Researcher: How does an antibody grip a surface where small hydrophobic side chains lie among charges of both signs? That is the problem at this site on a PRC-barrel domain-containing protein from Clostridia.

The target sequence is: MEDRGLDFKHKEVVNINDGKRLGFVQDVCADLESGKITSIIVPGRNNKFLSLFSDNNDIVIPWEHIHCIGEDLILVKI

The starting Fv, numbered sequentially along each chain, is: VH: QVQLVQSGGGVVQPGRSLKLSCLASGYTFTDYRMNWVKQRPGRGLEWIGRIRPENGRLHYNQDFKDRFTISRDKSKNTLYLQMNSLRPEDTAVYYCARIDGFSISDWGQGTLVTVSS VL: DIQMTQSPSTLSASVGDRVTITCKASENIHMAASWYQQKPGKAPKLLIYGGSNLETGVPSRFSGSGSGTDFTLTISSLQPDDFATYYCGQYFVSPTTFGQGTKVEVK

Predicted starting complex, target first:
Amino acid sequence: MEDRGLDFKHKEVVNINDGKRLGFVQDVCADLESGKITSIIVPGRNNKFLSLFSDNNDIVIPWEHIHCIGEDLILVKI
Amino acid sequence: QVQLVQSGGGVVQPGRSLKLSCLASGYTFTDYRMNWVKQRPGRGLEWIGRIRPENGRLHYNQDFKDRFTISRDKSKNTLYLQMNSLRPEDTAVYYCARIDGFSISDWGQGTLVTVSS
Amino acid sequence: DIQMTQSPSTLSASVGDRVTITCKASENIHMAASWYQQKPGKAPKLLIYGGSNLETGVPSRFSGSGSGTDFTLTISSLQPDDFATYYCGQYFVSPTTFGQGTKVEVK
Repeated sequence: MEDRGLDFKHKEVVNINDGKRLGFVQDVCADLESGKITSIIVPGRNNKFLSLFSDNNDIVIPWEHIHCIGEDLILVKI
Repeated sequence: QVQLVQSGGGVVQPGRSLKLSCLASGYTFTDYRMNWVKQRPGRGLEWIGRIRPENGRLHYNQDFKDRFTISRDKSKNTLYLQMNSLRPEDTAVYYCARIDGFSISDWGQGTLVTVSS
Repeated sequence: DIQMTQSPSTLSASVGDRVTITCKASENIHMAASWYQQKPGKAPKLLIYGGSNLETGVPSRFSGSGSGTDFTLTISSLQPDDFATYYCGQYFVSPTTFGQGTKVEVK
């Protein structure tokens, strides 16, 4: 079993260009017409100072930036 | 500064149990997965398992799954290793360690467990 | 399980030497290799993550290279502080696995 929708939230996203974690998957976006996943959403590592002035630091990673989806990791190129 | 301070080791007889502790500080405990790693004297590193403290999701090395249990207390920022039915081959230094992406970024000082009659 | 095979197991070197340690993964792990240094009685210390990225505070004489299955740790000019045991590791799939170690000792 490769992946079942909700299993994405258990996976950690790592940028292979710098080896740094982006965080755990928070949500996915899909095109309801086609049913295809278009992006994954990771919570931002936000500037604590700026969080007093804004309410959304989520990182949206388009599907084309995903290099590999593993059991516990999603590798992205950003 | 990330710190992992370990406690709970000692000398025990075969067949007994021991619970190791690892107190984490300097970061948001629930943001990072954590490992336990075993090192027998004069031997290499052997992964025991890992936990995501946020939700308690666990992965074990099958060699340890039947006798060792990983847990955490989010309110105390503490990771635990419960070791049951201890054997002489469990004599080792046990490390807790924080996982950051592709690597183990921070290691505790190690806890010596000696299983001896 | 992914096996990590280090070469050599032991390496004799002098201060100033260029030291190269290799690690081969039994399957593609992309850039998901890391290198650790361990001195007797001490915990391992991360040197290199993501194949080639130098951890903060690690001297620039250390470098890592490779991707896929073949990875290399290089010490460009060995210093007295560098006599230690070195491990590669992978955290790409469970179980997490380490190489068997390479002891770098005085020639």

Modeller: The target's strands present V14, F24, L73 and L75, with acidic E12 and D72 and basic K20 and R21 also at the site. All structures and effects here are computed predictions, not measurements.

Researcher: What happens with VH Y32S and N55D together? Y32, in CDR-H1, rests against target R21, while N55, in CDR-H2, only grazes target H10.

Modeller: The variant is predicted to bind worse, so the starting design remains the baseline. Neither new residue holds a steady contact, and gains elsewhere, including a salt bridge from VH D100 to target R21, do not compensate. Serine may be too short to support the arginine, though either mutation could be responsible.

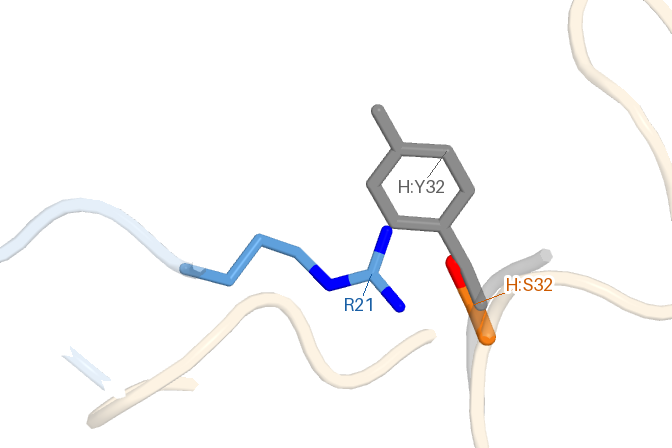
VH Y32S near target R21, with the old side chain gray, the new one orange and the target blue. Here and below, any dashes link polar atoms that lie close in one sampled model; only those that persist from model to model count as bonds in the text.

Researcher: Consider VL Y49W with N53D. Framework Y49 lies against target G19 and K20 and hydrogen-bonds to K20, and N53, in CDR-L2, touches target D18.

Modeller: Predicted affinity decreases, and the pair is dropped. VL W49 sits against target D18 and G19 without the hydrogen bond, VL D53 has no stable contact, and VH F102 loses target L73. Placing an acid near target D18 plausibly adds repulsion.

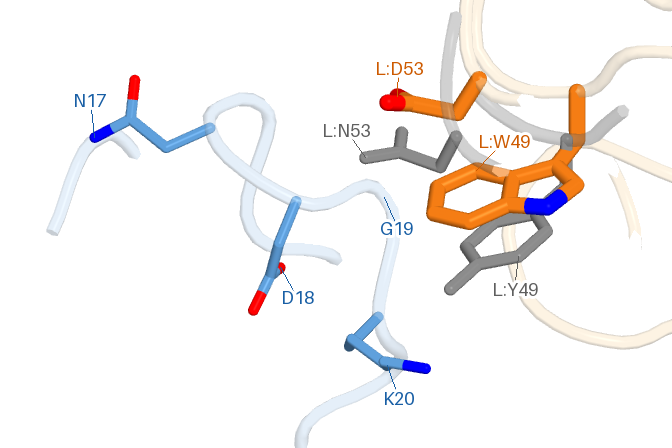
VL Y49W and N53D beside target N17, D18, G19 and K20.

Researcher: What about VH F102L? This CDR-H3 phenylalanine spreads across target V14, I16, G19, L73 and L75.

Modeller: Predicted binding is improved, and this becomes the baseline. The leucine keeps only target V14, so the contacts do not explain the gain. Perhaps a smaller hydrophobic side chain lets the loop settle more easily.

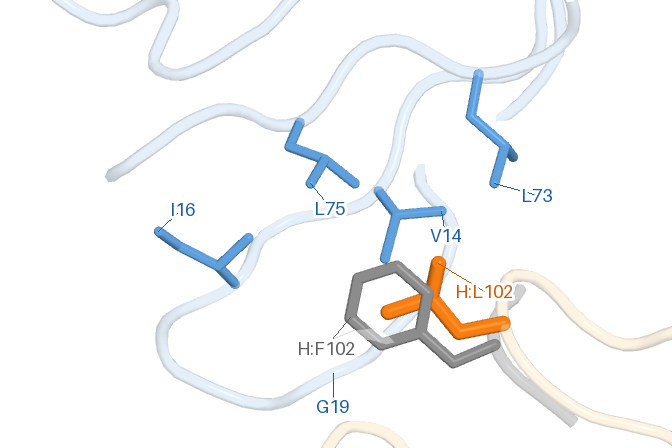
VH F102L among target V14, I16, G19, L73 and L75.

Researcher: And VH Y32R, replacing the ring that leans on target R21?

Modeller: Predicted affinity is about the same, so the tyrosine stays. The new arginine still lies against target R21 despite their like charges, while VH D31 loses its backbone hydrogen bond there and VH H59 gains a hydrogen bond to target D72. A long side chain with a flat end may stand in for the ring.

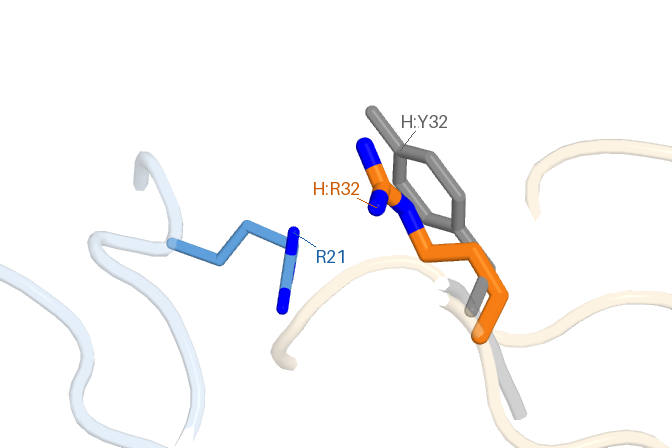
VH Y32R next to target R21.

Researcher: Take VH R33H with G101L. R33, in CDR-H1, forms a salt bridge with target E12, hydrogen-bonds to the backbone of H10 and D72, and contacts F24. G101, in CDR-H3, just brushes target E12, V14, R21 and L73.

Modeller: This variant is predicted to bind far worse and is discarded. Its placement on the target is too uncertain for contacts to be read. Histidine lacks arginine's reach and dependable charge, and leucine may crowd the space around the glycine, but their effects cannot be separated.

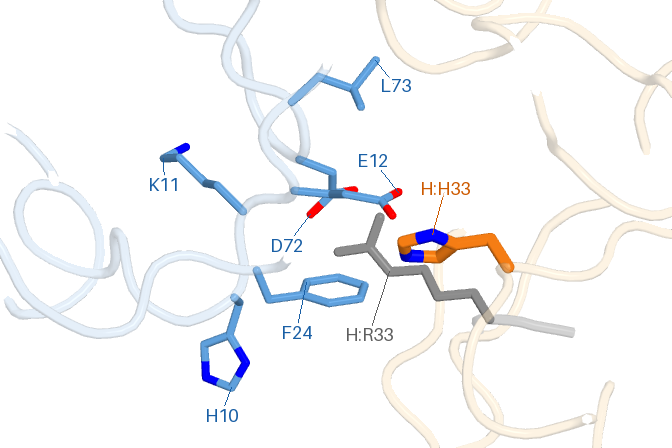
VH R33H with target H10, K11, E12, F24, D72 and L73.

Researcher: How does VL Y91K fare? The tyrosine, in CDR-L3, sits against target L73.

Modeller: Predicted binding is essentially unchanged, and the baseline stands. The lysine hardly reaches target L73, while VH G101 gains a backbone hydrogen bond to target E12. The ring's contact seems either minor or replaceable.

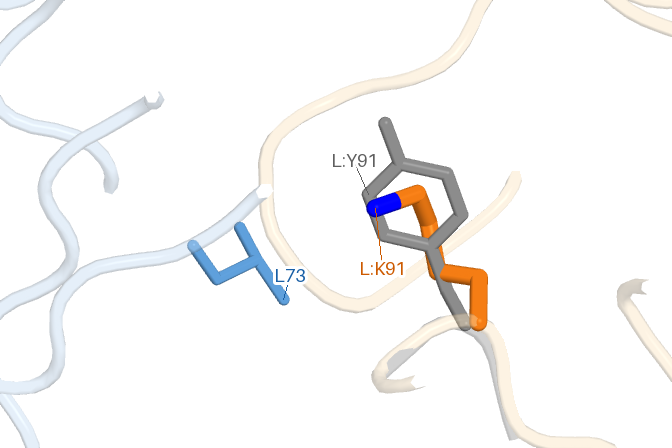
VL Y91K near target L73.

Researcher: Suppose VH G101R is combined with VL F92Y. The glycine has only its glancing contacts, while F92, in CDR-L3, covers target C68, G70 and L75.

Modeller: Predicted affinity decreases sharply, so neither is kept. VH R101 merely skims target G19, and VL Y92 retains C68 and L75. VL H30 loses target L75, and VL Y49 loses G19 and its hydrogen bond to K20, despite new VH contacts at target E71 and D72. A bulky cation near target K20 and R21 may shift the interface, though the added hydroxyl could contribute.

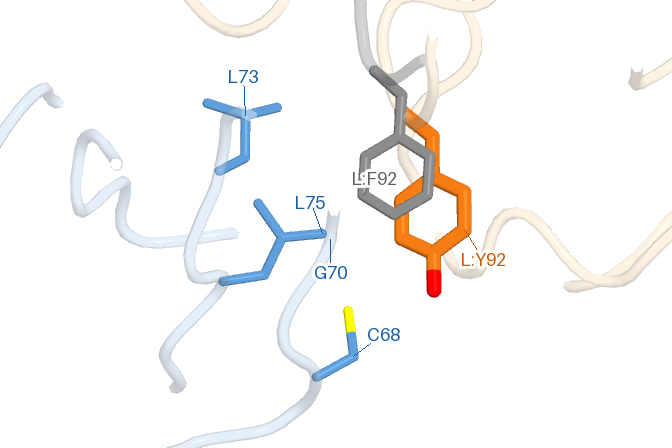
VL F92Y beside target C68, G70, L73 and L75.

Researcher: What of VH R52P with D100R? R52, in CDR-H2, lies on target F24, and D100, in CDR-H3, is only just in touch with target R21.

Modeller: The pair is predicted to bind worse and is set aside. VH P52 makes no lasting contact, R100 stays at the fringe of target R21, and VH R57 loses target H10. VH P53 takes up target F24 and new salt bridges form elsewhere. Proline may reshape the loop, or the charge reversal may be unwelcome near target R21.

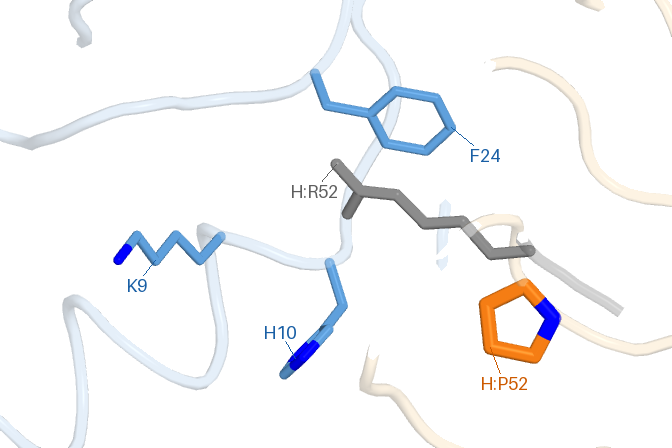
VH R52P with target K9, H10 and F24.

Researcher: And VH R57L, at the CDR-H2 position that rests on target H10?

Modeller: Predicted affinity holds roughly steady, and the arginine is retained. Leucine makes the same contact, suggesting that the positive charge matters little here.

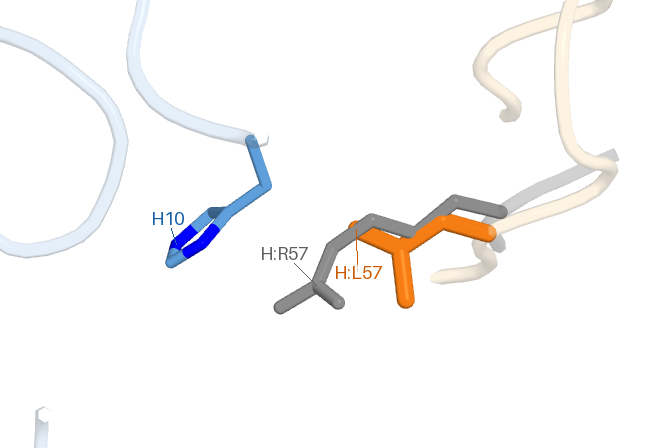
VH R57L beside target H10.

Researcher: What does VL Y49N do on its own? It removes the tyrosine that contacts target G19 and hydrogen-bonds to K20.

Modeller: Predicted binding is much the same, so the baseline is kept. The asparagine touches target G19 and hydrogen-bonds to its backbone, VL N53 contacts target D18, and VH R33 loses its salt bridge to target E12. One polar contact with this target loop may substitute for another.

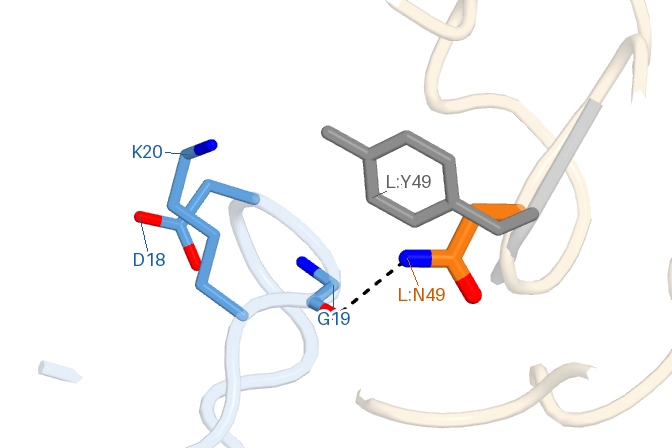
VL Y49N near target D18, G19 and K20.

Researcher: Consider VH Y32L with G101Y, replacing the ring against target R21 and the glycine that skirts E12, V14, R21 and L73.

Modeller: Predicted binding is greatly reduced, and the variant is dropped. No reliable bound arrangement emerges. Leucine, arginine and tyrosine at VH 101 all appear in large losses, which suggests limited room, although each comes with another mutation.

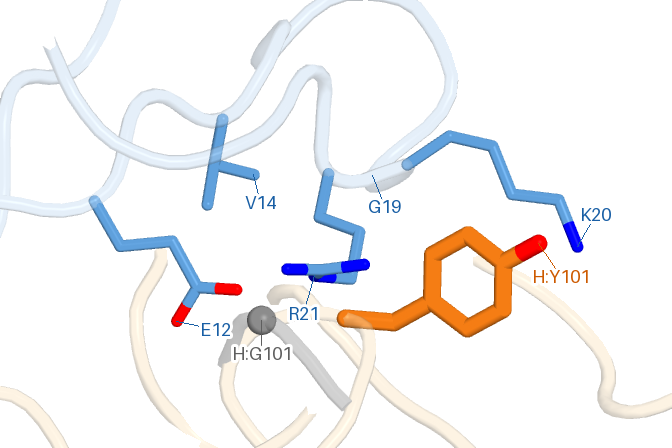
VH G101Y, laid onto the earlier design's pose, with target E12, V14, G19, K20 and R21.

Researcher: How about VH G101N with VL A32V? The glycine makes those same faint contacts, and A32, in CDR-L1, has no steady partner.

Modeller: This variant is predicted to bind better and becomes the baseline. VH N101 lies against target K20 and hydrogen-bonds to the backbone of R21. VL V32 reaches target L75, which VL F92 gives up, and VH L102 adds target L73. A compact, neutral amide probably fits where larger side chains do not, and valine extends the hydrophobic surface. Either or both could account for the gain.

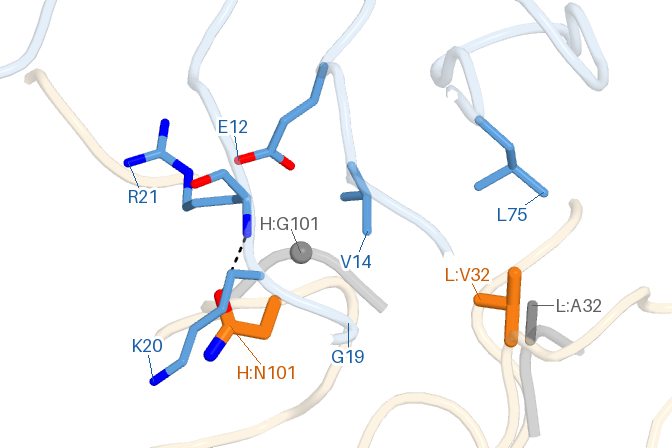
VH G101N and VL A32V with target E12, V14, G19, K20, R21 and L75.

Researcher: What about VH I99T with VL V93K? They sit in CDR-H3 and CDR-L3, and neither original residue has a consistent target contact.

Modeller: Predicted affinity increases, and both join the baseline. VH T99 barely reaches target E12, and VL K93 has no regular partner. VL M31 gains target L75, while VH R50 loses its salt bridge to target D72. These contacts offer no clear explanation, so the effect may be indirect, through loop shape.

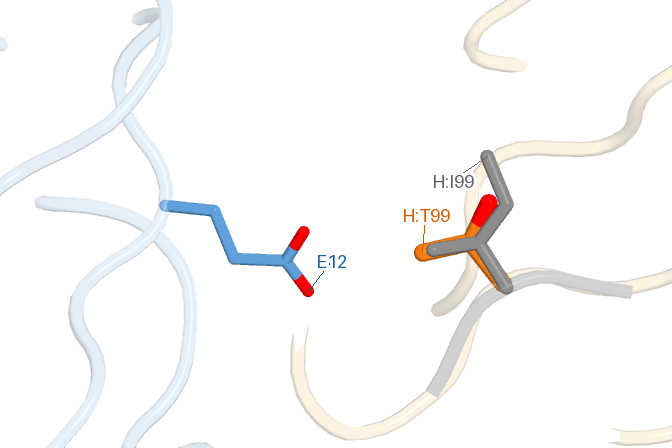
VH I99T near target E12.

Researcher: Take VH D31E with R57G. D31, in CDR-H1, hydrogen-bonds through its backbone to target R21, and R57 rests on target H10.

Modeller: Predicted binding is effectively unchanged, and neither is carried forward. VH E31 keeps the backbone bond, G57 loses its hold on target H10, and VH L102 picks up target E12. The contact with H10 looks dispensable, unless another change masks its loss.

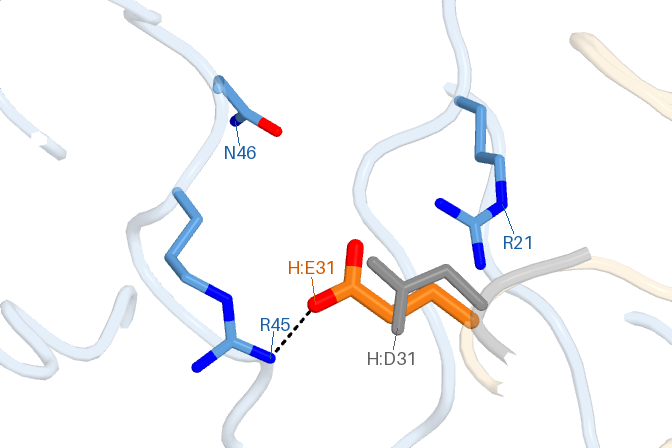
VH D31E with target R21, R45 and N46.

Researcher: And VH D31R with VL N53K? The aspartate has that backbone bond to target R21, and the asparagine lightly touches target D18 and G19.

Modeller: Predicted affinity stays about level, so the baseline holds. VH R31 keeps the bond, contacts target N46 and hydrogen-bonds to its backbone, but brings like charge close to target R21. VL K53 lies against target D18 and hydrogen-bonds to the backbone of N17. The added contacts may be offset by repulsion, or be too exposed to matter.

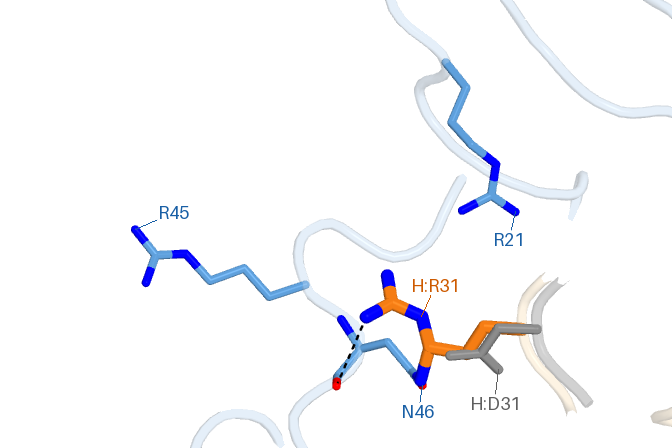
VH D31R with target R21, R45 and N46.

Researcher: Which design comes out best overall?

Modeller: The one carrying VH I99T, G101N and F102L with VL A32V and V93K. It is predicted to bind far better than the start, with a confidently modelled interface.

Its sequence is: VH: QVQLVQSGGGVVQPGRSLKLSCLASGYTFTDYRMNWVKQRPGRGLEWIGRIRPENGRLHYNQDFKDRFTISRDKSKNTLYLQMNSLRPEDTAVYYCARTDNLSISDWGQGTLVTVSS VL: DIQMTQSPSTLSASVGDRVTITCKASENIHMVASWYQQKPGKAPKLLIYGGSNLETGVPSRFSGSGSGTDFTLTISSLQPDDFATYYCGQYFKSPTTFGQGTKVEVK

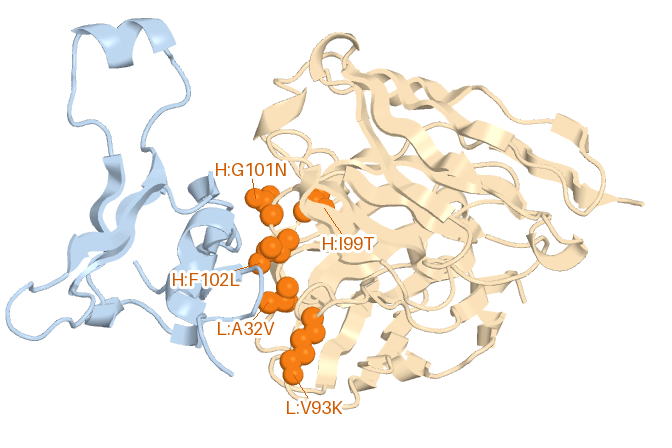
The final complex, with the target pale blue, the binder pale orange and side chains that differ from the start as orange spheres.

Researcher: So what does this target want from a binder?

Modeller: The predictions favor moderately sized hydrophobic side chains against target V14, L73 and L75. Leucine at VH 102 is the one improvement isolated by a single mutation, and VL H30, M31, V32 and F92 complete the cover over target I16, C68, L73 and L75. At target K20 and R21, they favor a compact polar residue at VH 101, a ring or long side chain at VH 32, and a hydrogen-bonding residue at VL 49.

They also favor keeping VH R33 and R52 against target F24, with R33 reaching E12 and the nearby backbone, although both are changed only in paired mutations. VH 31, VH 57 and VL 91 appear tolerant. The changes to avoid, also inferred from pairs, are bulk at VH 101, a very short side chain at VH 32, proline at VH 52 and an acid facing target D18. Extra contacts alone are no guarantee of better predicted binding.